# Side-chain changes in a minibinder against a rubrerythrin diiron-binding domain protein

The binder covered a mostly helical surface of a rubrerythrin diiron-binding domain-containing protein from Nitrososphaeria. On this surface, leucines, alanines, a glycine and two tyrosines lay beside charged side chains. The binding effects described here were predicted by computation, as were the structures, and none was measured in a laboratory.

Target sequence: MSHITDTGLTNRAYDILRTLGKDADFLYDTIGKYIQDAEKDGRQDLADMWKTIKQDREKHVRLLKDALEKEIHQSVIIHNISTHFF

Starting binder sequence: NINGLSDEQIEDAGEDMLIIFRAELRSQGIPDADELIELLQEPKDEVVEKMKNGEITEIQAIQIMLAHFFRELDAYLNQ

Predicted complex (target, then binder):
Amino acid sequence: MSHITDTGLTNRAYDILRTLGKDADFLYDTIGKYIQDAEKDGRQDLADMWKTIKQDREKHVRLLKDALEKEIHQSVIIHNISTHFF
Amino acid sequence: NINGLSDEQIEDAGEDMLIIFRAELRSQGIPDADELIELLQEPKDEVVEKMKNGEITEIQAIQIMLAHFFRELDAYLNQ
Repeated sequence: MSHITDTGLTNRAYDILRTLGKDADFLYDTIGKYIQDAEKDGRQDLADMWKTIKQDREKHVRLLKDALEKEIHQSVIIHNISTHFF
Repeated sequence: NINGLSDEQIEDAGEDMLIIFRAELRSQGIPDADELIELLQEPKDEVVEKMKNGEITEIQAIQIMLAHFFRELDAYLNQ
């Protein structure tokens, strides 16, 4: 039945980290260009669409950061790690 | 392996941590984000190797990298 050799915690954390990485990459390396492209073409309707998507993705990043912090907190706590990041 | 992850997934985790840290630096308006992330490359390679060898879990790797990240950020902000 189960050959899950670990806590399952590893897969959970991996899934959160993976999604957070993809969303962060899109937010900070990609979507600004999409907004700029739409504005340069005179397509403010598309630029507004991208800005809405940006806001939604920022909300997702906050959710994923909170989830990752919870996973880390349920492990042995490293006392010198700042919690200001999350 | 105590992680339950393939080597490819472990490599992904290492890169994802750096991507996330860079995004955080940019969100805080840090102009030298790429330079700070470069300082994390060697620590990232080390935790990736330790994860592959089963020496640490992914959670432990994240905790180690957060310690490195905040140490480098603190040094940057106090220079």

The 79-residue minibinder met the target through its N-terminal loop and helices 1 and 3. Each trial was compared with the baseline, meaning the best design up to that point, which was initially the starting sequence. All changes were made in the binder.

## Trial 1: Q63Y + F69M

In binder helix 3, Gln63 rested against target Ile72, and Phe69 against target Phe85. Q63Y + F69M left the predicted hold on the target looser than that of the baseline. The variant could not be placed reliably, so its contacts were unknown. Crowding by tyrosine or loss of the aromatic pairing may have contributed.

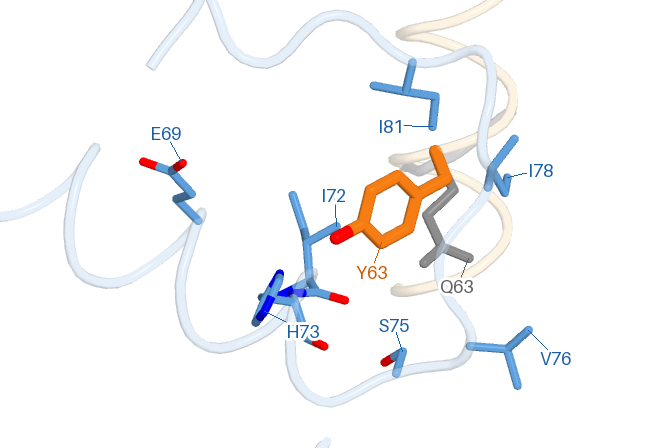
Q63Y overlaid on the baseline pose near target Ile72, Ser75 and Val76, with the old side chain in gray, the new one in orange and target residues in blue. Here and below, any dashes link polar atoms that lie close in one sampled model; a bond that most other predictions lack is treated as absent in the text.

## Trial 2: Q63L + A67V

This pair made helix 3 more hydrophobic, replacing Gln63, next to target Ile72, and Ala67, which had no consistent target contact. Our model suggested that Q63L + A67V greatly hindered recognition of the target. No dependable binding geometry emerged. Leucine lacks glutamine's polar amide and β-branched valine suits a helix less well than alanine, so either could have been costly.

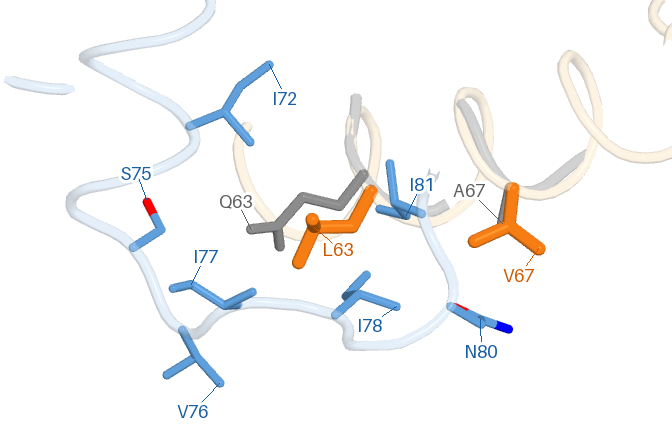
Q63L + A67V overlaid on the baseline pose, with target Ile72, Val76 and Ile81.

## Trial 3: D16R + E58K

Binder Asp16, in helix 1, touched target Leu17 and formed a salt bridge with target Arg18. Binder Glu58, in helix 3, lay against target Ala13 and Tyr14 and hydrogen-bonded to the latter's backbone. When D16R + E58K was put into the binder, predicted affinity fell sharply. The bound arrangement was uncertain, but two charge reversals near target Arg18 plausibly turned attraction into repulsion.

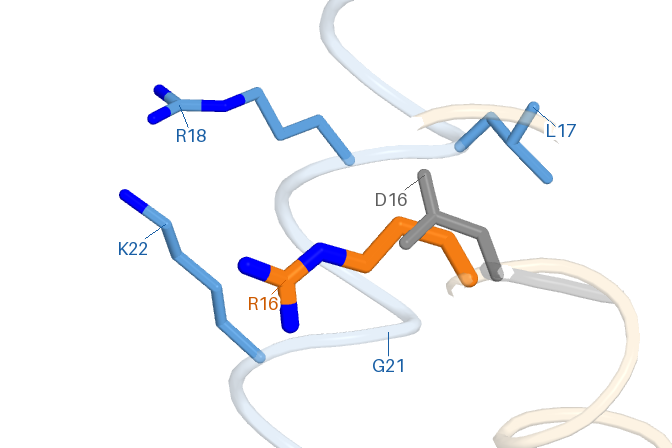
D16R with target Leu17, Arg18, Gly21 and Lys22.

## Trial 4: N3D + F69Q

Asn3, in the binder's loop, made a backbone hydrogen bond to target Thr10, while Phe69 in helix 3 met target Phe85. Binding after N3D + F69Q was predicted to be much reduced. Without a trustworthy model of the complex, the effect of a new loop charge could not be separated from that of losing an aromatic ring.

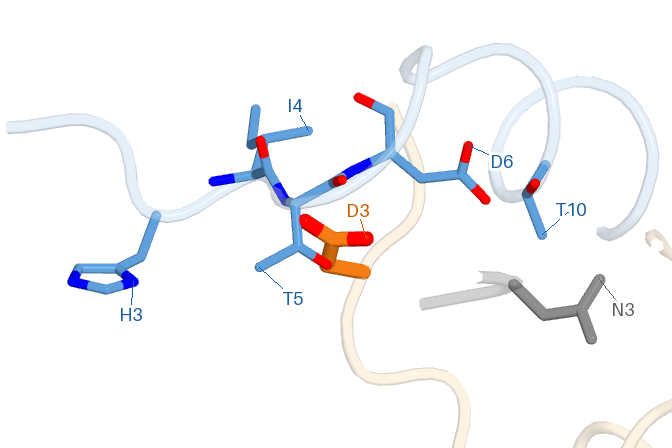
N3D superimposed on the baseline pose, with target Thr5, Asp6 and Thr10.

## Trial 5: G14A + E24Y

In binder helix 1, Gly14 had no regular partner, whereas Glu24 formed a salt bridge with target Lys65 and touched target Phe85. Under G14A + E24Y, computed affinity moved steeply downward. The new contacts could not be assigned. Tyrosine cannot preserve the charge pair, which offered one explanation, although alanine's added methyl group might also have disturbed packing.

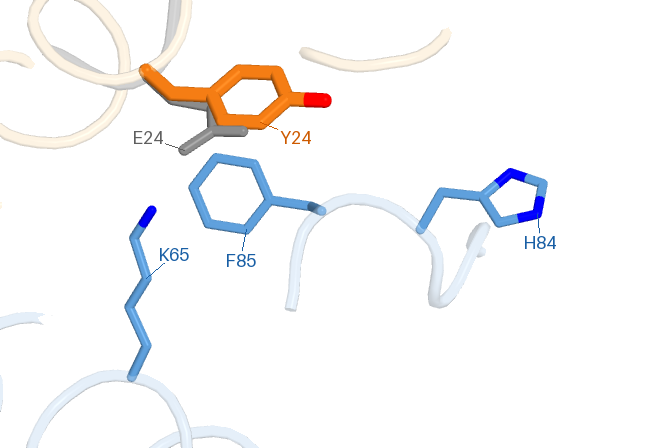
E24Y superimposed on the baseline pose, with target Lys65, His84 and Phe85.

## Trial 6: I59L + Q63N

In helix 3, Ile59 lay among target Leu9, Ala13, Glu71 and Ile72, the last of which also met binder Gln63. I59L + Q63N left the modelled hold about as it was, and the baseline was retained. Leu59 contacted only target Ala13, and Asn63 just grazed target Ile72. These conservative changes may have been tolerated because each kept the chemical character of its position.

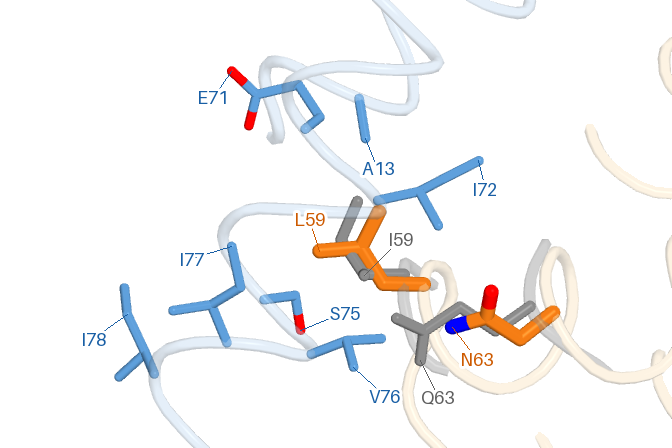
I59L + Q63N with target Ala13, Glu71 and Ile72.

## Trial 7: R26L + F70R

Arg26 in binder helix 1 leaned on target Tyr28, hydrogen-bonded to its backbone and formed a salt bridge with target Asp29. Phe70 in helix 3 contacted target Ser82 and Phe85. Our model suggested that R26L + F70R enhanced recognition, and this variant became the baseline.

Leu26 kept the packing against target Tyr28 without the polar links, while Arg70 only brushed the target's C-terminal residues. Elsewhere, binder Glu24 reached target Phe86, and binder Gln63 gained a hydrogen bond to the backbone of target Ile72. Leucine may have suited the tyrosine ring, and arginine a largely exposed site, but neither change was tested alone.

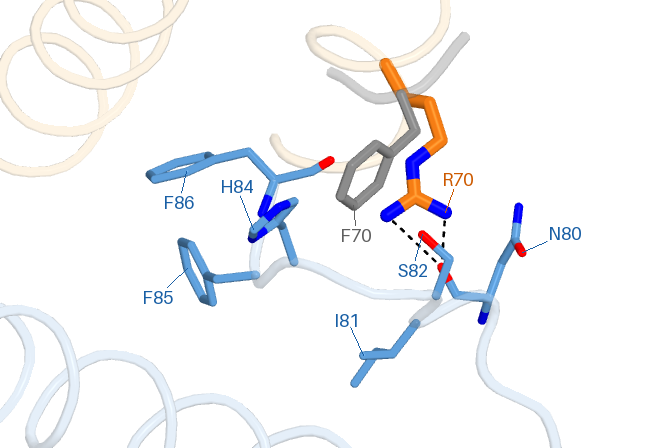
F70R with target Ile81, Ser82, His84, Phe85 and Phe86.

## Trial 8: I19K + R71K

Ile19 in helix 1 sat against target Gly21 and Asp25, and Arg71 in helix 3 had no persistent target contact. With I19K + R71K in the binder, predicted affinity held roughly steady, and the pair was not carried forward. Lys19 preserved the packing and added a salt bridge to target Asp25, while Lys71 stayed off the interface. Lost contacts between binder Glu24 and target Phe86, and between binder Ile59 and target Ala13, may have offset the new bridge.

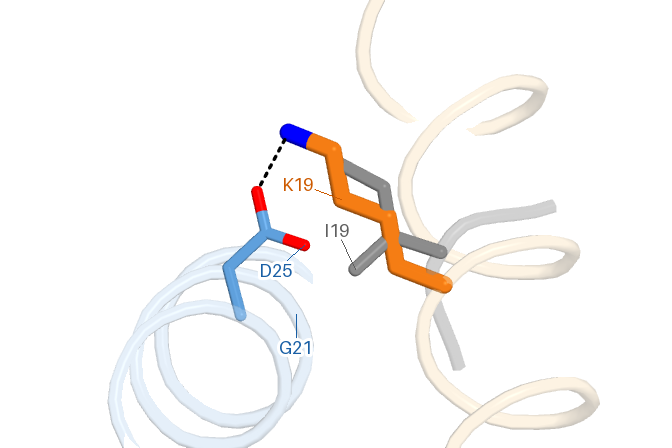
I19K with target Gly21 and Asp25.

## Trial 9: L5Y + E58Y

Leu5 in the binder's loop touched target Thr10 and Tyr14, and Glu58 in helix 3 engaged that tyrosine through packing and a hydrogen bond to its backbone. Modelled binding after L5Y + E58Y was reduced. Tyr5 contacted target Asn11 and Tyr14, hydrogen-bonding to the former. Tyr58 spread over target Ala13, Tyr14 and Leu17, while binder Asp16 and Ile62 both lost contact with that leucine. The two rings may have been too bulky for this patch.

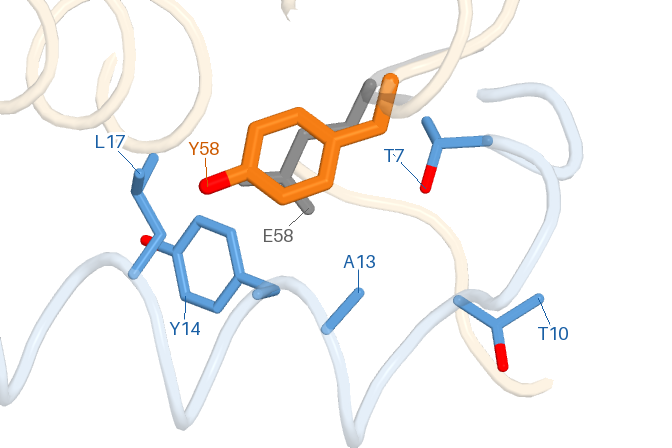
E58Y with target Thr10, Ala13, Tyr14 and Leu17.

## Trial 10: F21V + L66H

Phe21 in helix 1 and Leu66 in helix 3 both rested on target Phe86. Under F21V + L66H, expected affinity moved downward. Neither replacement maintained a target contact, suggesting that the shorter valine and more polar histidine together removed useful hydrophobic packing.

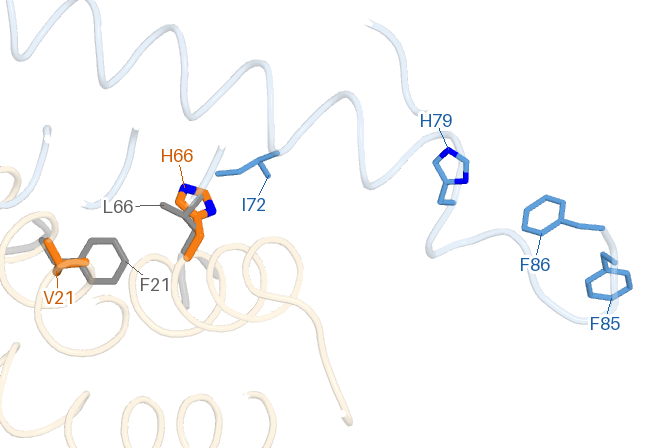
F21V + L66H with target Ile72, His79, Phe85 and Phe86.

## Trial 11: F21V + I59Y

Binder Phe21, a neighbor of target Phe86, was changed here alongside Ile59, which in this baseline touched target Ala13 and Glu71. F21V + I59Y loosened the predicted hold. Val21 again had no lasting contact. Tyr59 kept both partners, added target Ile72 and Ser75, and hydrogen-bonded to target Glu71. Either these additions failed to repay the loss of phenylalanine, or tyrosine carried a cost of its own.

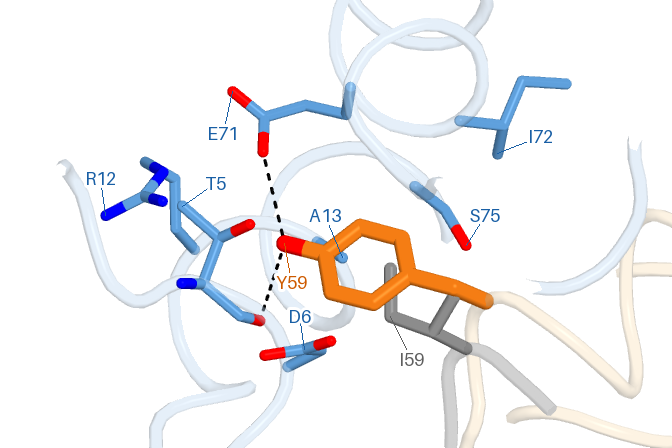
I59Y with target Ala13, Glu71, Ile72 and Ser75.

## Trial 12: D12T + D16L

Asp12 and Asp16 in binder helix 1 each formed a salt bridge with target Arg18, and Asp16 also touched target Leu17. Our model suggested that D12T + D16L had little effect on recognition, so the baseline stood. Thr12 only skimmed target Tyr14, while Leu16 lay across target Leu17, Arg18 and Gly21. Nonpolar packing may have compensated for the missing salt bridges.

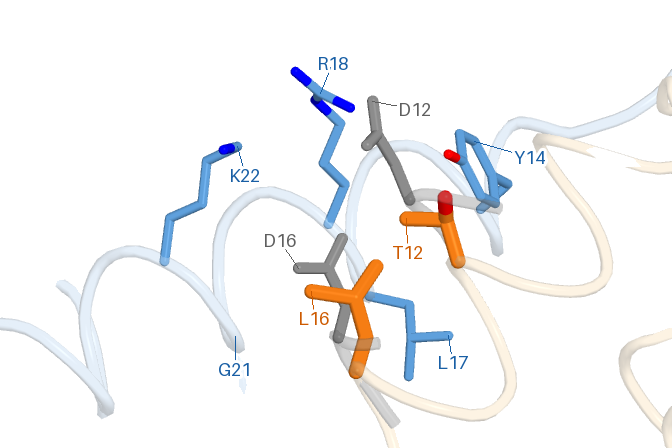
D12T + D16L with target Tyr14, Leu17, Arg18 and Gly21.

## Trial 13: I20R + F21Y

In helix 1, Ile20 fitted against target Leu17, Leu20 and Gly21, and Phe21 against target Phe86. When I20R + F21Y was introduced, computed affinity dropped markedly, and no reliable placement was found. Burying arginine's charge among leucines would probably be costly, although the hydroxyl added at binder position 21 could have contributed.

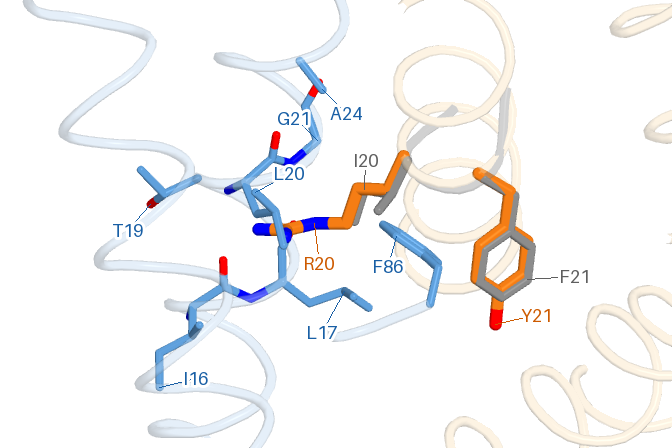
I20R + F21Y laid onto the baseline pose, with target Leu17, Leu20, Gly21 and Phe86.

## Trial 14: E58D + I62V

Two side chains in helix 3 were shortened: Glu58, which contacted target Tyr14, and Ile62, which met target Leu17 and Ile72. Binding after E58D + I62V was predicted to be weaker. Asp58 kept the hydrogen bond to the backbone of target Tyr14 but lost the packing, and Val62 retained both partners. The smaller side chains probably filled the interface less completely.

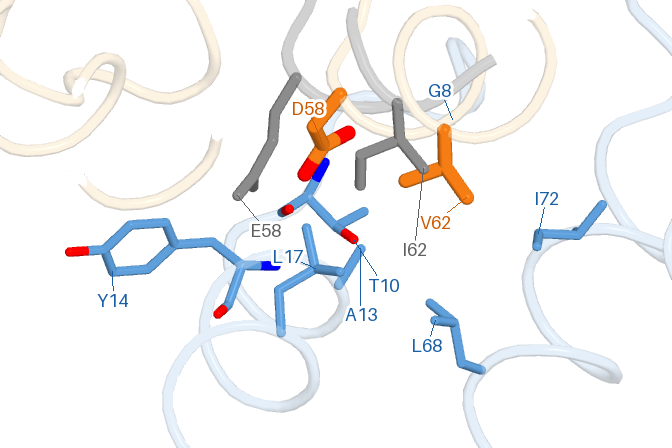
E58D + I62V with target Tyr14, Leu17 and Ile72.

## Trial 15: L5A + I59Y

Binder loop residue Leu5 covered target Thr10 and Tyr14, while Ile59 in helix 3 met target Ala13 and Glu71. Under L5A + I59Y, modelled affinity moved far downward. The complex was too uncertain for contacts to be read. Trimming the leucine may have freed the loop, and tyrosine at position 59 had also been part of an unfavorable pair in trial 11.

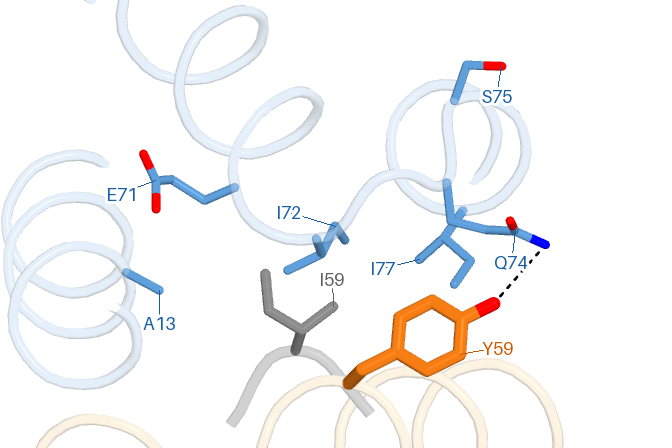
I59Y beside target Ala13, Glu71, Ile72 and Gln74.

## Trial 16: F21L + Q63A

Phe21 in helix 1 contacted target Phe86, and Gln63 in helix 3 lay against target Ile72 and hydrogen-bonded to its backbone. F21L + Q63A left the computed hold looser. Leu21 had no stable target partner, and Ala63 made only glancing contact with target Ile78 and Ile81. Loss of the aromatic contact, the hydrogen bond or both could have been responsible.

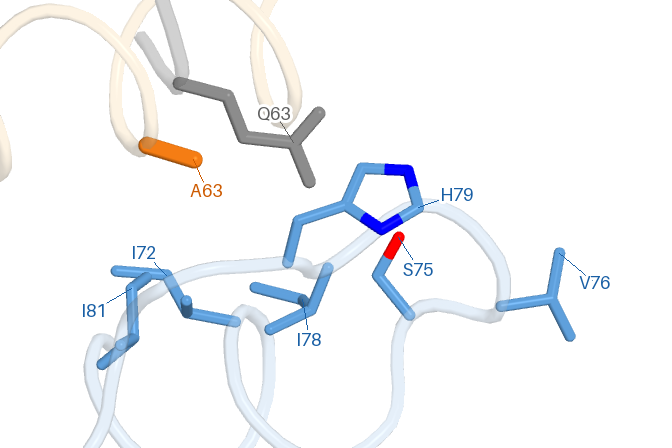
Q63A with target Ile72, Ile78 and Ile81.

## Trial 17: I19K + E58L

Ile19 in helix 1 touched target Gly21 and Asp25, while Glu58 in helix 3 rested on target Tyr14 and hydrogen-bonded to its backbone. Our model suggested that I19K + E58L greatly enhanced recognition, and the variant became the baseline.

Lys19 again added a salt bridge to target Asp25. Leu58 gave up the hydrogen bond and nestled against target Thr10, Ala13 and Tyr14. The binder also shifted: its Ile59 exchanged target Ala13 and Glu71 for Leu9, its Asp16 reached target Gly21, and its Ile62 left target Leu17.

The pair containing I19K in trial 8 had been about neutral, which pointed toward Leu58 or the combination without isolating either. A medium-sized nonpolar side chain may have fitted this patch without the bulk of tyrosine or the cost of stripping water from a charge.

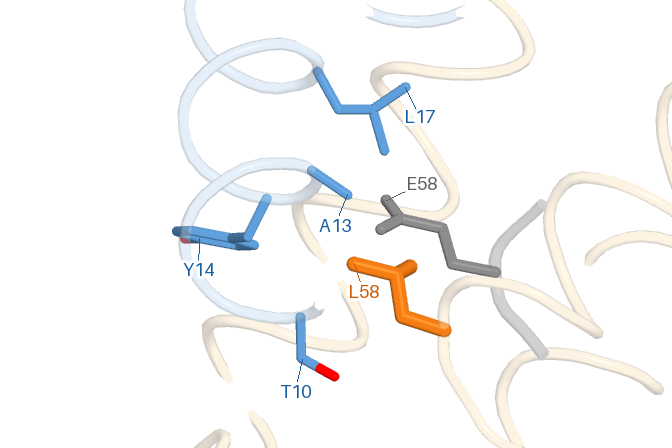
E58L with target Thr10, Ala13, Tyr14 and Leu17.

## Trial 18: N3Y + A23S

Binder loop residue Asn3 now only grazed target Thr5 and Thr10, and Ala23 in helix 1 sat against target Ala24 and Tyr28. When N3Y + A23S was put into the binder, predicted affinity fell. Tyr3 lightly brushed the target's N-terminal residues, and Ser23 kept alanine's partners. The contacts did not clearly explain the decline, though a hydroxyl may have been ill suited to that nonpolar spot.

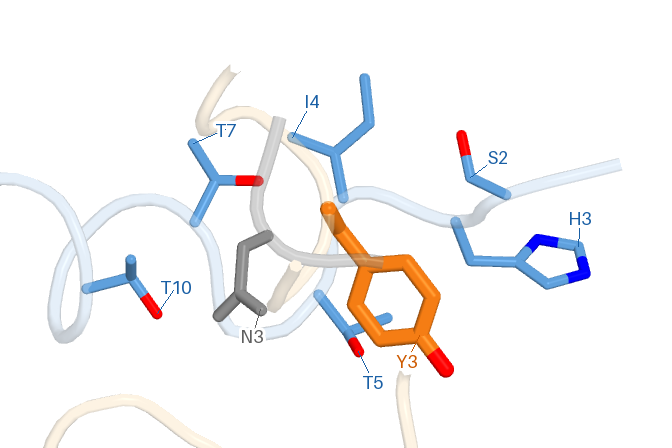
N3Y with target Ser2, His3, Ile4 and Thr7.

## The design carrying I19K + R26L + E58L + F70R

The best design overall was that of trial 17, which retained the changes of trial 7. It was predicted to bind far better than the starting sequence, and its interface was modelled with confidence.

Final binder sequence: NINGLSDEQIEDAGEDMLKIFRAELLSQGIPDADELIELLQEPKDEVVEKMKNGEITLIQAIQIMLAHFRRELDAYLNQ

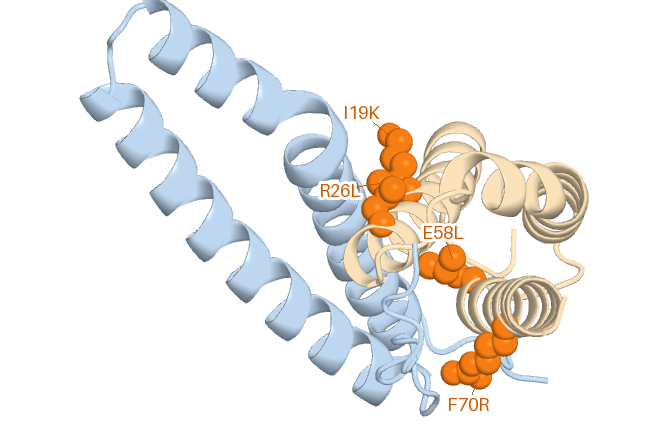
The whole final complex, with the target in pale blue, the binder in pale orange and the side chains changed by I19K + R26L + E58L + F70R as orange spheres.

The predictions favored a nonpolar strip along the target helix running from Leu9 to Asp29. At one end, binder Leu5 and Leu58 covered target Thr10 and Tyr14. In the middle, binder Met17 and Ile20 met target Leu17, and at the other end, the binder's small Ala23 and larger Leu26 met target Tyr28. Aliphatic side chains at binder positions 59 and 62, with an amide at 63, suited target Ile72.

Complementary charges bordered this strip, with binder Asp16, Lys19, Arg22 and Glu24 paired with target Arg18, Asp25, Asp29 and Lys65, respectively. Not every salt bridge appeared essential, since those to target Arg18 were given up at little predicted cost in a variant with leucine at position 16.

Because the changes came in pairs, preferences at single positions remained inferences. The predictions disfavored variants with positive charge at binder positions 16 and 58 or at 20, tyrosine at 24, 58 or 59, or shortened side chains at 5 or 62. Every variant replacing binder Phe21 also fared worse, although that residue was not among the final contacts. Overall, the models favored closely fitting aliphatic side chains on the target's nonpolar patches, with matching charges kept to the edges.